Interviewer: The target is a helix-turn-helix protein from Bacteroidota: MKEISSEEKRLLINLANRIKSLRIEKGYSNYEHFANDSGISRTQYGRYEQGDNLKFLTLCKVLDGLGITLKEFFSEGFDH

The starting binder is a nanobody: QVKLQQSGGGLVQPGGSLRLSCAASESIFNIYRTGWYRQAPGNQRELVATISSLGFTNYADSVKGRFTISRDNAKNTVYLQMNNLEPGDTAVYYCNLEQKVARFKFRNYWGQGTQVTVSS

Backbone model:
Amino acid sequence: MKEISSEEKRLLINLANRIKSLRIEKGYSNYEHFANDSGISRTQYGRYEQGDNLKFLTLCKVLDGLGITLKEFFSEGFDH
Amino acid sequence: QVKLQQSGGGLVQPGGSLRLSCAASESIFNIYRTGWYRQAPGNQRELVATISSLGFTNYADSVKGRFTISRDNAKNTVYLQMNNLEPGDTAVYYCNLEQKVARFKFRNYWGQGTQVTVSS
């Protein structure tokens, strides 16, 4: 099993937190409901909010479900 | 303000094809999603197809495999290719343009509608 560094883990946690905060801001209190509406497996999506690494194109699908742009997504929560 | 010019509808026999076009009157900033909806008499307007700014498409189950949405940003135009048409596809088709005005807020623009009639 590949061991990830503490810095890599921090980045994945920041990614998960950003995804979760935007889902809640959009008004989805239930992440499974959001996953269903976005065409993403509930189990897979749950892992993304828990800090699993994901492919860039998978992130784009999450952003499409949120209705936000790449620029908006990366505008905060990653630097500092 | 964006105006949408629709074209390409008409009368076609079952199994035939049509291509709908929807041209925006000017270059459009912050266009997040475009799409096609349809409304048959006595029914609610229903989603047919959408394409997002990242290129993700979404189709109603009733048209999957027969209809294809595409976008030409250079021409400010969205298309709906409709193949293997059935009488149940008879409706007024509306194009929609979703302009992003804030993080989770959108302004919608609608075309005037074009009739598609599939006669037996």

Where do they meet?

Designer: All structures and outcomes here are computed predictions, not measurements. Numbering runs sequentially along each chain, without an antibody scheme.

The binder's CDR2 loop lies against a target helix, with Leu54 and Phe56 on the target's Cys60 and Ser52 hydrogen-bonded to its Asp64. Tyr32 in CDR1 and Phe106 in CDR3 cover the following target loop at Gly67. Also in CDR3, Lys100 and Arg103 pair with target glutamates, while Phe104 rests on the target's Glu25, Lys26 and Ile68. This design is the reference until a variant outperforms it.

Interviewer: What does Phe106Trp do?

Designer: It underperforms the reference in silico. The larger ring touches the target's Gly67 just as the old one does, while the binder's Tyr32 loses contact with the target's Ile68. That loss may contribute, but the contacts offer little explanation.

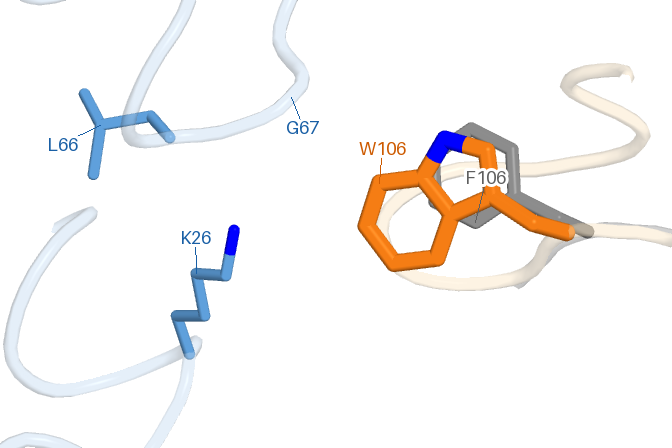
Phe106Trp beside the target's Lys26, Leu66 and Gly67, with the old side chain gray, the new one orange and target residues blue. Only one of the repeated predictions is pictured each time, with dashes for its possible hydrogen bonds; the description keeps to bonds found in a majority of the models.

Interviewer: And Tyr32Arg, Phe56Pro and Phe106Pro together?

Designer: That variant underperforms by a wide margin in silico, with no reliable placement on the target. Each binding loop loses an aromatic ring, from the target's Cys60 helix or Gly67 loop. Prolines also restrict the backbone and might distort the loops, though no swap can be blamed individually.

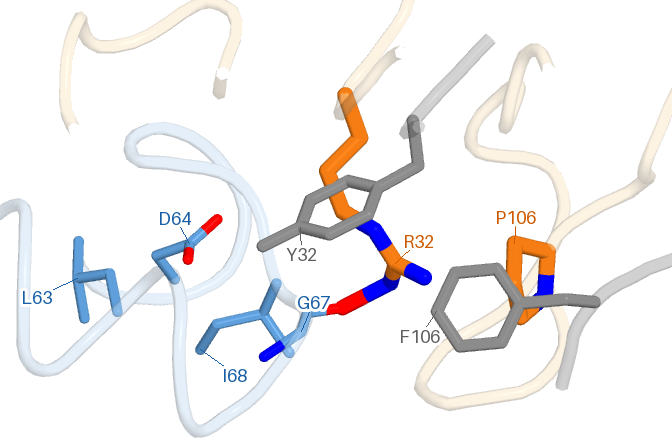
Tyr32Arg and Phe106Pro with the target's Leu63, Asp64, Gly67 and Ile68.

Interviewer: How about Ser52Arg, Lys100Arg and Phe104Trp?

Designer: They heavily underperform in silico, and the binding mode is uncertain. In the reference, Ser52 bonds to the target's Asp64, Lys100 pairs with its Glu72, and Phe104 lies against its Glu25. All three replacements are larger, so crowding somewhere is plausible.

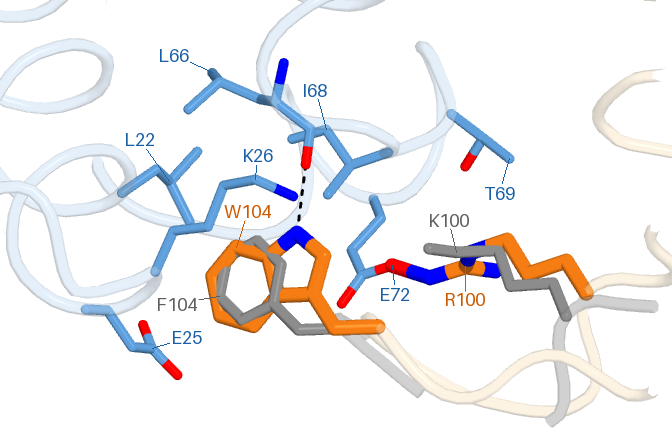
Phe104Trp and Lys100Arg with the target's Glu25, Lys26, Ile68 and Glu72.

Interviewer: What happens with Leu54Val, Arg103Phe and Phe104Ser?

Designer: In silico, this set also underperforms badly. It shortens the side chain on the target's Cys60, removes the charge that pairs with its Glu25 and Glu76, and takes a ring off its Lys26 and Ile68. No dependable pose emerges to show which loss matters.

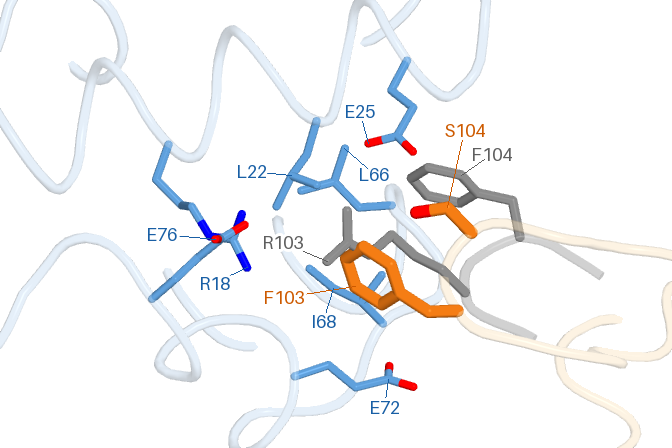
Arg103Phe and Phe104Ser with the target's Leu22, Glu25, Ile68 and Glu76.

Interviewer: What about Tyr32His alone?

Designer: It roughly matches the reference in silico and is not kept. Tyrosine bonds to the backbone of the target's Leu63 and touches its Gly67 and Ile68, whereas the smaller histidine leans on its Asp64. The binder's Arg103 trades the target's Leu22 for Ile68 and a salt bridge with Glu72, so gains and losses may cancel.

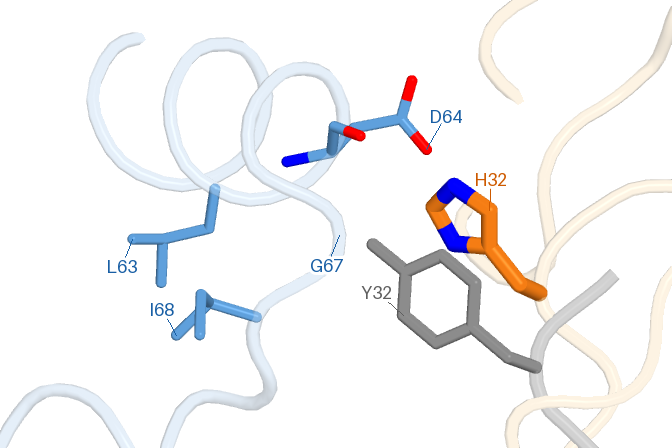
Tyr32His with the target's Leu63, Asp64, Gly67 and Ile68.

Interviewer: And Ser53Gly, Val101Ile and Phe106Tyr?

Designer: The combination underperforms in silico. Binder positions 53 and 101 make no lasting target contact before or after. Tyr106 adds a hydrogen bond to the backbone of the target's Gly67, but the binder's Tyr32 again leaves the target's Ile68. An extra hydrogen bond does not guarantee a better design.

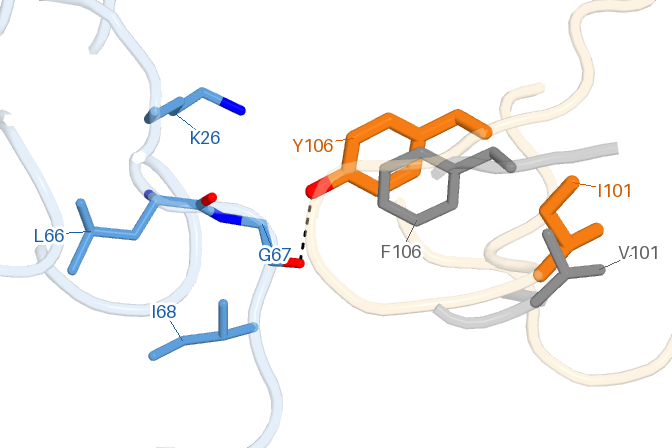
Phe106Tyr and Val101Ile with the target's Lys26, Leu66, Gly67 and Ile68.

Interviewer: What does Leu54Tyr do in CDR2?

Designer: It outperforms the starting design in silico and becomes the reference. Leucine reaches only the target's Cys60. Tyrosine spreads across the target's Cys60, Leu63, Asp64 and Leu70, and hydrogen-bonds to its backbone at Ile68 and Leu70. The ring probably fills this largely hydrophobic patch more fully. Meanwhile, the binder's Arg103 replaces Tyr32 against the target's Ile68.

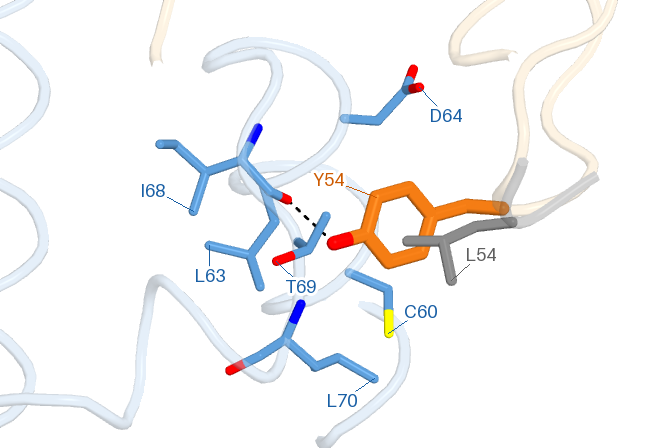
Leu54Tyr with the target's Cys60, Leu63, Asp64, Ile68 and Leu70.

Interviewer: How do Ser52Gly, Lys100Arg and Phe106Trp fare on that reference?

Designer: Together they outperform it in silico, and all three carry forward. The binder shifts on the target. Gly52 gives up serine's hydrogen bond and only grazes the target's Asp64, which now bonds to the backbone of the binder's Ser53. Arg100 keeps the salt bridge to the target's Glu72 and lies along its Ile68. Trp106 settles on the target's Glu25 and Lys26, bonding to its backbone at Leu66 and Gly67.

The binder's Arg33 also gains a bond to the target's Asp37 backbone, though it approaches the target's positive Lys26. Since Phe106Trp alone underperforms, its value seems to depend on the surrounding residues and the pose.

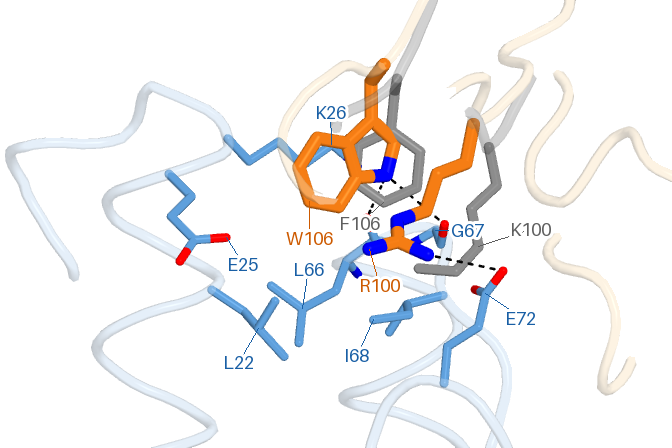
Lys100Arg and Phe106Trp, with the old binder laid onto the new pose, beside the target's Glu25, Lys26, Gly67 and Glu72.

Interviewer: What about Tyr54Met, Phe56Glu and Arg103Asn?

Designer: This variant underperforms severely in silico and cannot be placed with confidence. It removes both rings around the target's Cys60, along with the salt bridge to its Glu76. Glu56 would also bring a negative charge near the target's Asp64, which may repel it.

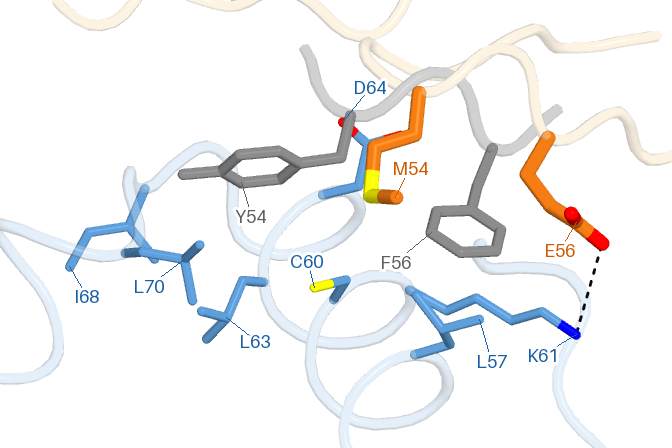
Tyr54Met and Phe56Glu with the target's Cys60, Lys61, Asp64 and Leu70.

Interviewer: And Asn58Tyr, Arg100His and Trp106Tyr?

Designer: Those underperform in silico. Tyr58 touches the target's Asn36 and Asp37 but lacks asparagine's hydrogen bonds to their backbone. His100, shorter and usually neutral, loses the salt bridge to the target's Glu72. Tyr106 keeps the target's Lys26 and Leu66 but lets go of its Glu25 and Gly67. Each swap sheds something, so the cost may be shared.

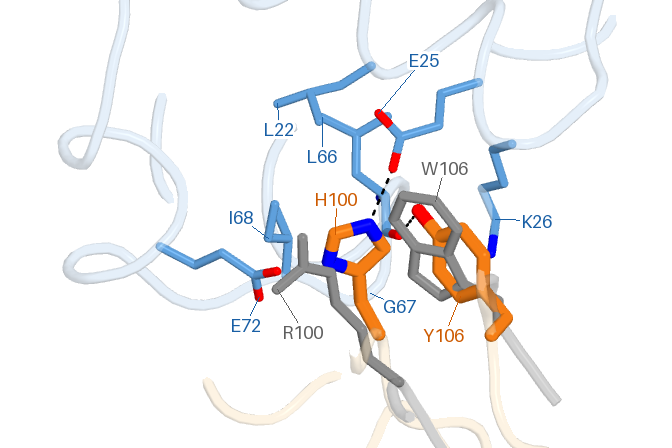
Trp106Tyr and Arg100His with the target's Glu25, Lys26, Leu66 and Glu72.

Interviewer: What comes of Tyr54Phe, Gln99Arg and Ala102Ser?

Designer: The variant outperforms the reference in silico and takes its place. Phe54 still covers the target's Cys60, Leu63, Asp64 and Leu70, without tyrosine's bond to the Leu70 backbone, so the hydroxyl appears dispensable. In CDR3, Arg99 only brushes the target's Gly67, and Ser102 has no stable contact.

Elsewhere, the binder's Ile31 meets the target's Thr69, Arg33 meets the target's Gly65, and Arg100 forms a backbone-to-backbone bond with the target's Gly67. The gain cannot be assigned to one swap.

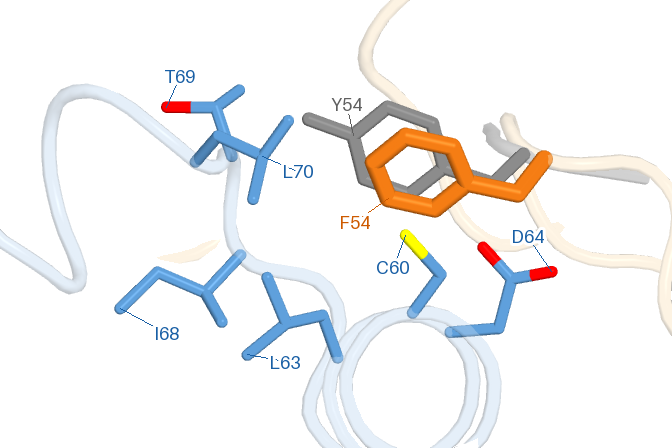
Tyr54Phe with the target's Cys60, Leu63, Asp64 and Leu70.

Interviewer: How about Arg33Met, Phe56Leu and Asn58Asp?

Designer: They underperform by a long way in silico, leaving no trustworthy pose. Methionine cannot reproduce the side-chain bonds from Arg33, in CDR1, to the target's backbone at Asp37 and Asp64. Leucine offers less surface to the target's Cys60 and Lys61, and Asp58 would put an acid beside its Asp37. Any of these could contribute.

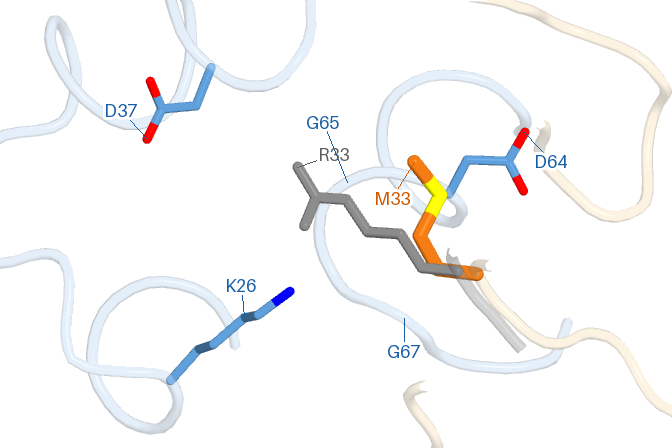
Arg33Met with the target's Lys26, Asp37, Asp64, Gly65 and Gly67.

Interviewer: What does Arg100Ser do by itself?

Designer: It underperforms in silico. In the reference, arginine stretches over the target's Leu22 and Ile68 to form salt bridges with its Glu25 and Glu72. Serine still touches Ile68 and hydrogen-bonds to Glu72, but both bridges disappear. New contacts from the binder's Arg103 to the target's Ser75 and similarly charged Arg18 apparently do not compensate.

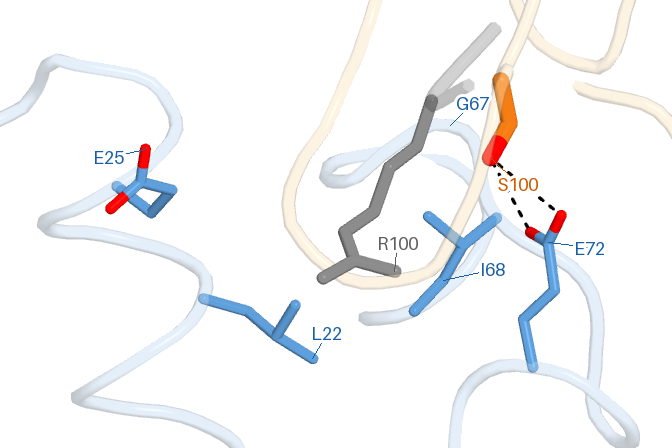
Arg100Ser with the target's Leu22, Glu25, Ile68 and Glu72.

Interviewer: And Arg100Thr?

Designer: Threonine likewise underperforms arginine in silico. It bonds to the backbone of the target's Gly67 but reaches neither glutamate, and the binder's Ile31 leaves the target's Thr69. These two single swaps suggest that the position benefits from a long, positively charged side chain.

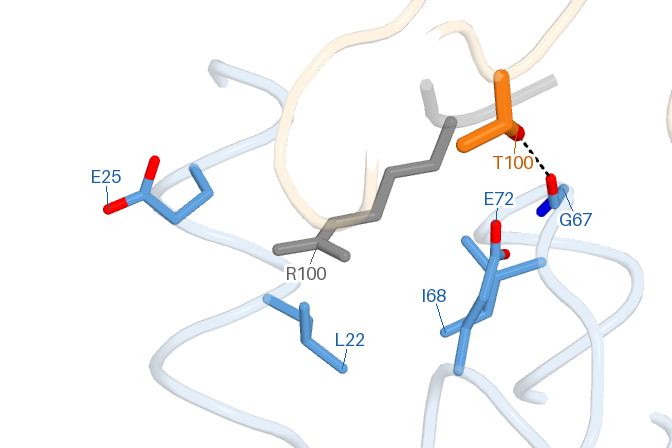
Arg100Thr with the target's Glu25, Gly67, Ile68 and Glu72.

Interviewer: What happens with Phe54Trp, Gly55Asp and Phe104Pro?

Designer: In silico, they underperform sharply. Trp54 stays on the target's Cys60 and Leu70 but loses its Leu63. Asp55 keeps glycine's backbone bond to the target's Asp64 while bringing another acid nearby. Pro104 gives up the ring's contact with the target's Glu25 and may reshape CDR3. The modest contact changes do not fully explain so large a drop.

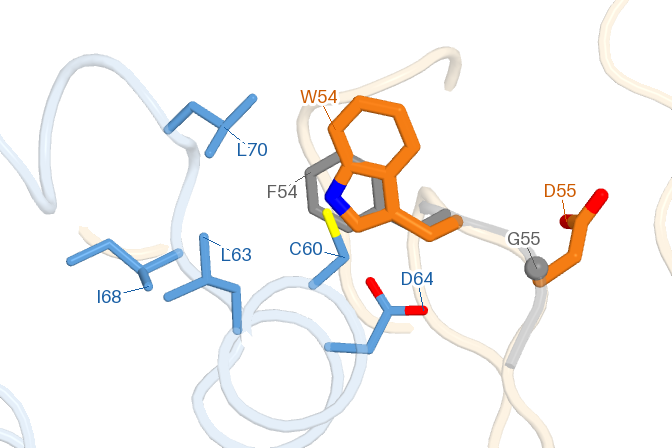
Phe54Trp and Gly55Asp with the target's Cys60, Leu63, Asp64 and Leu70.

Interviewer: And Arg33Lys, Phe54Trp and Glu98Gln?

Designer: That set greatly underperforms in silico, and the pose moves. Lys33 loses arginine's bonds to the target backbone and scarcely reaches the target's Asp64. Neutral Gln98, in CDR3, loses the salt bridge to the target's Lys26. Trp54 still covers the hydrophobic patch, but the binder's backbone at positions 53 to 55 no longer bonds to Asp64. Tryptophan may be too bulky here, although no variant isolates it.

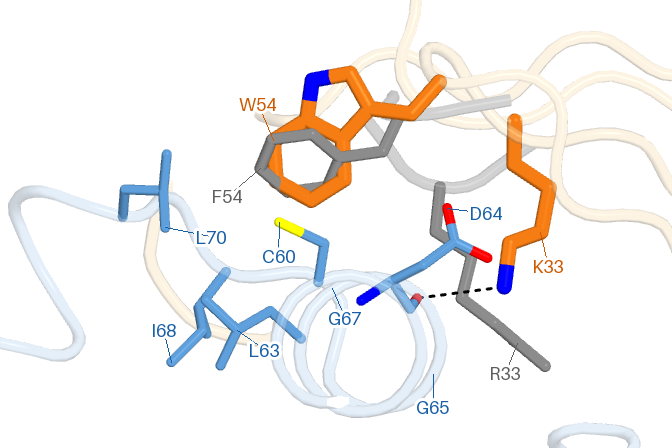
Phe54Trp and Arg33Lys with the target's Cys60, Leu63, Asp64, Gly65 and Leu70.

Interviewer: Which design comes out best overall?

Designer: The one carrying Ser52Gly, Leu54Phe, Gln99Arg, Lys100Arg, Ala102Ser and Phe106Trp. It far outperforms the start in silico, and its interface is predicted with confidence. Its sequence is: QVKLQQSGGGLVQPGGSLRLSCAASESIFNIYRTGWYRQAPGNQRELVATIGSFGFTNYADSVKGRFTISRDNAKNTVYLQMNNLEPGDTAVYYCNLERRVSRFKWRNYWGQGTQVTVSS

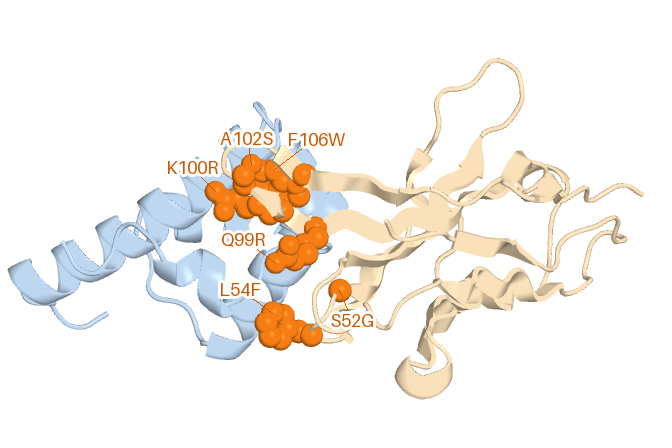
The whole final complex, with the target pale blue, the binder pale orange and side chains that differ from the start as orange spheres.

Interviewer: So what does this target want from a binder?

Designer: In CDR2, the predictions favor a six-membered aromatic ring at position 54, against the target's Cys60, Leu63 and Leu70, with Phe56 alongside. The binder's backbone from 53 to 56 hydrogen-bonds to the target's Asp64, while Arg33 and Asn58 supply hydrogen bonds to the target's backbone around Asp37.

In CDR3, they favor a long, positive arginine at 100, between the target's Glu25 and Glu72. In the final pose, Trp106 lays a broad ring on the target's Glu25 and Lys26, and the binder's acidic Glu98 pairs with that lysine.

They disfavor short, neutral residues at 100. With less certainty, because those swaps come in groups, they also argue against prolines in the contact loops, tryptophan at 54, replacing Arg33, stripping out interface rings, and placing acids near the target's Asp37 or Asp64.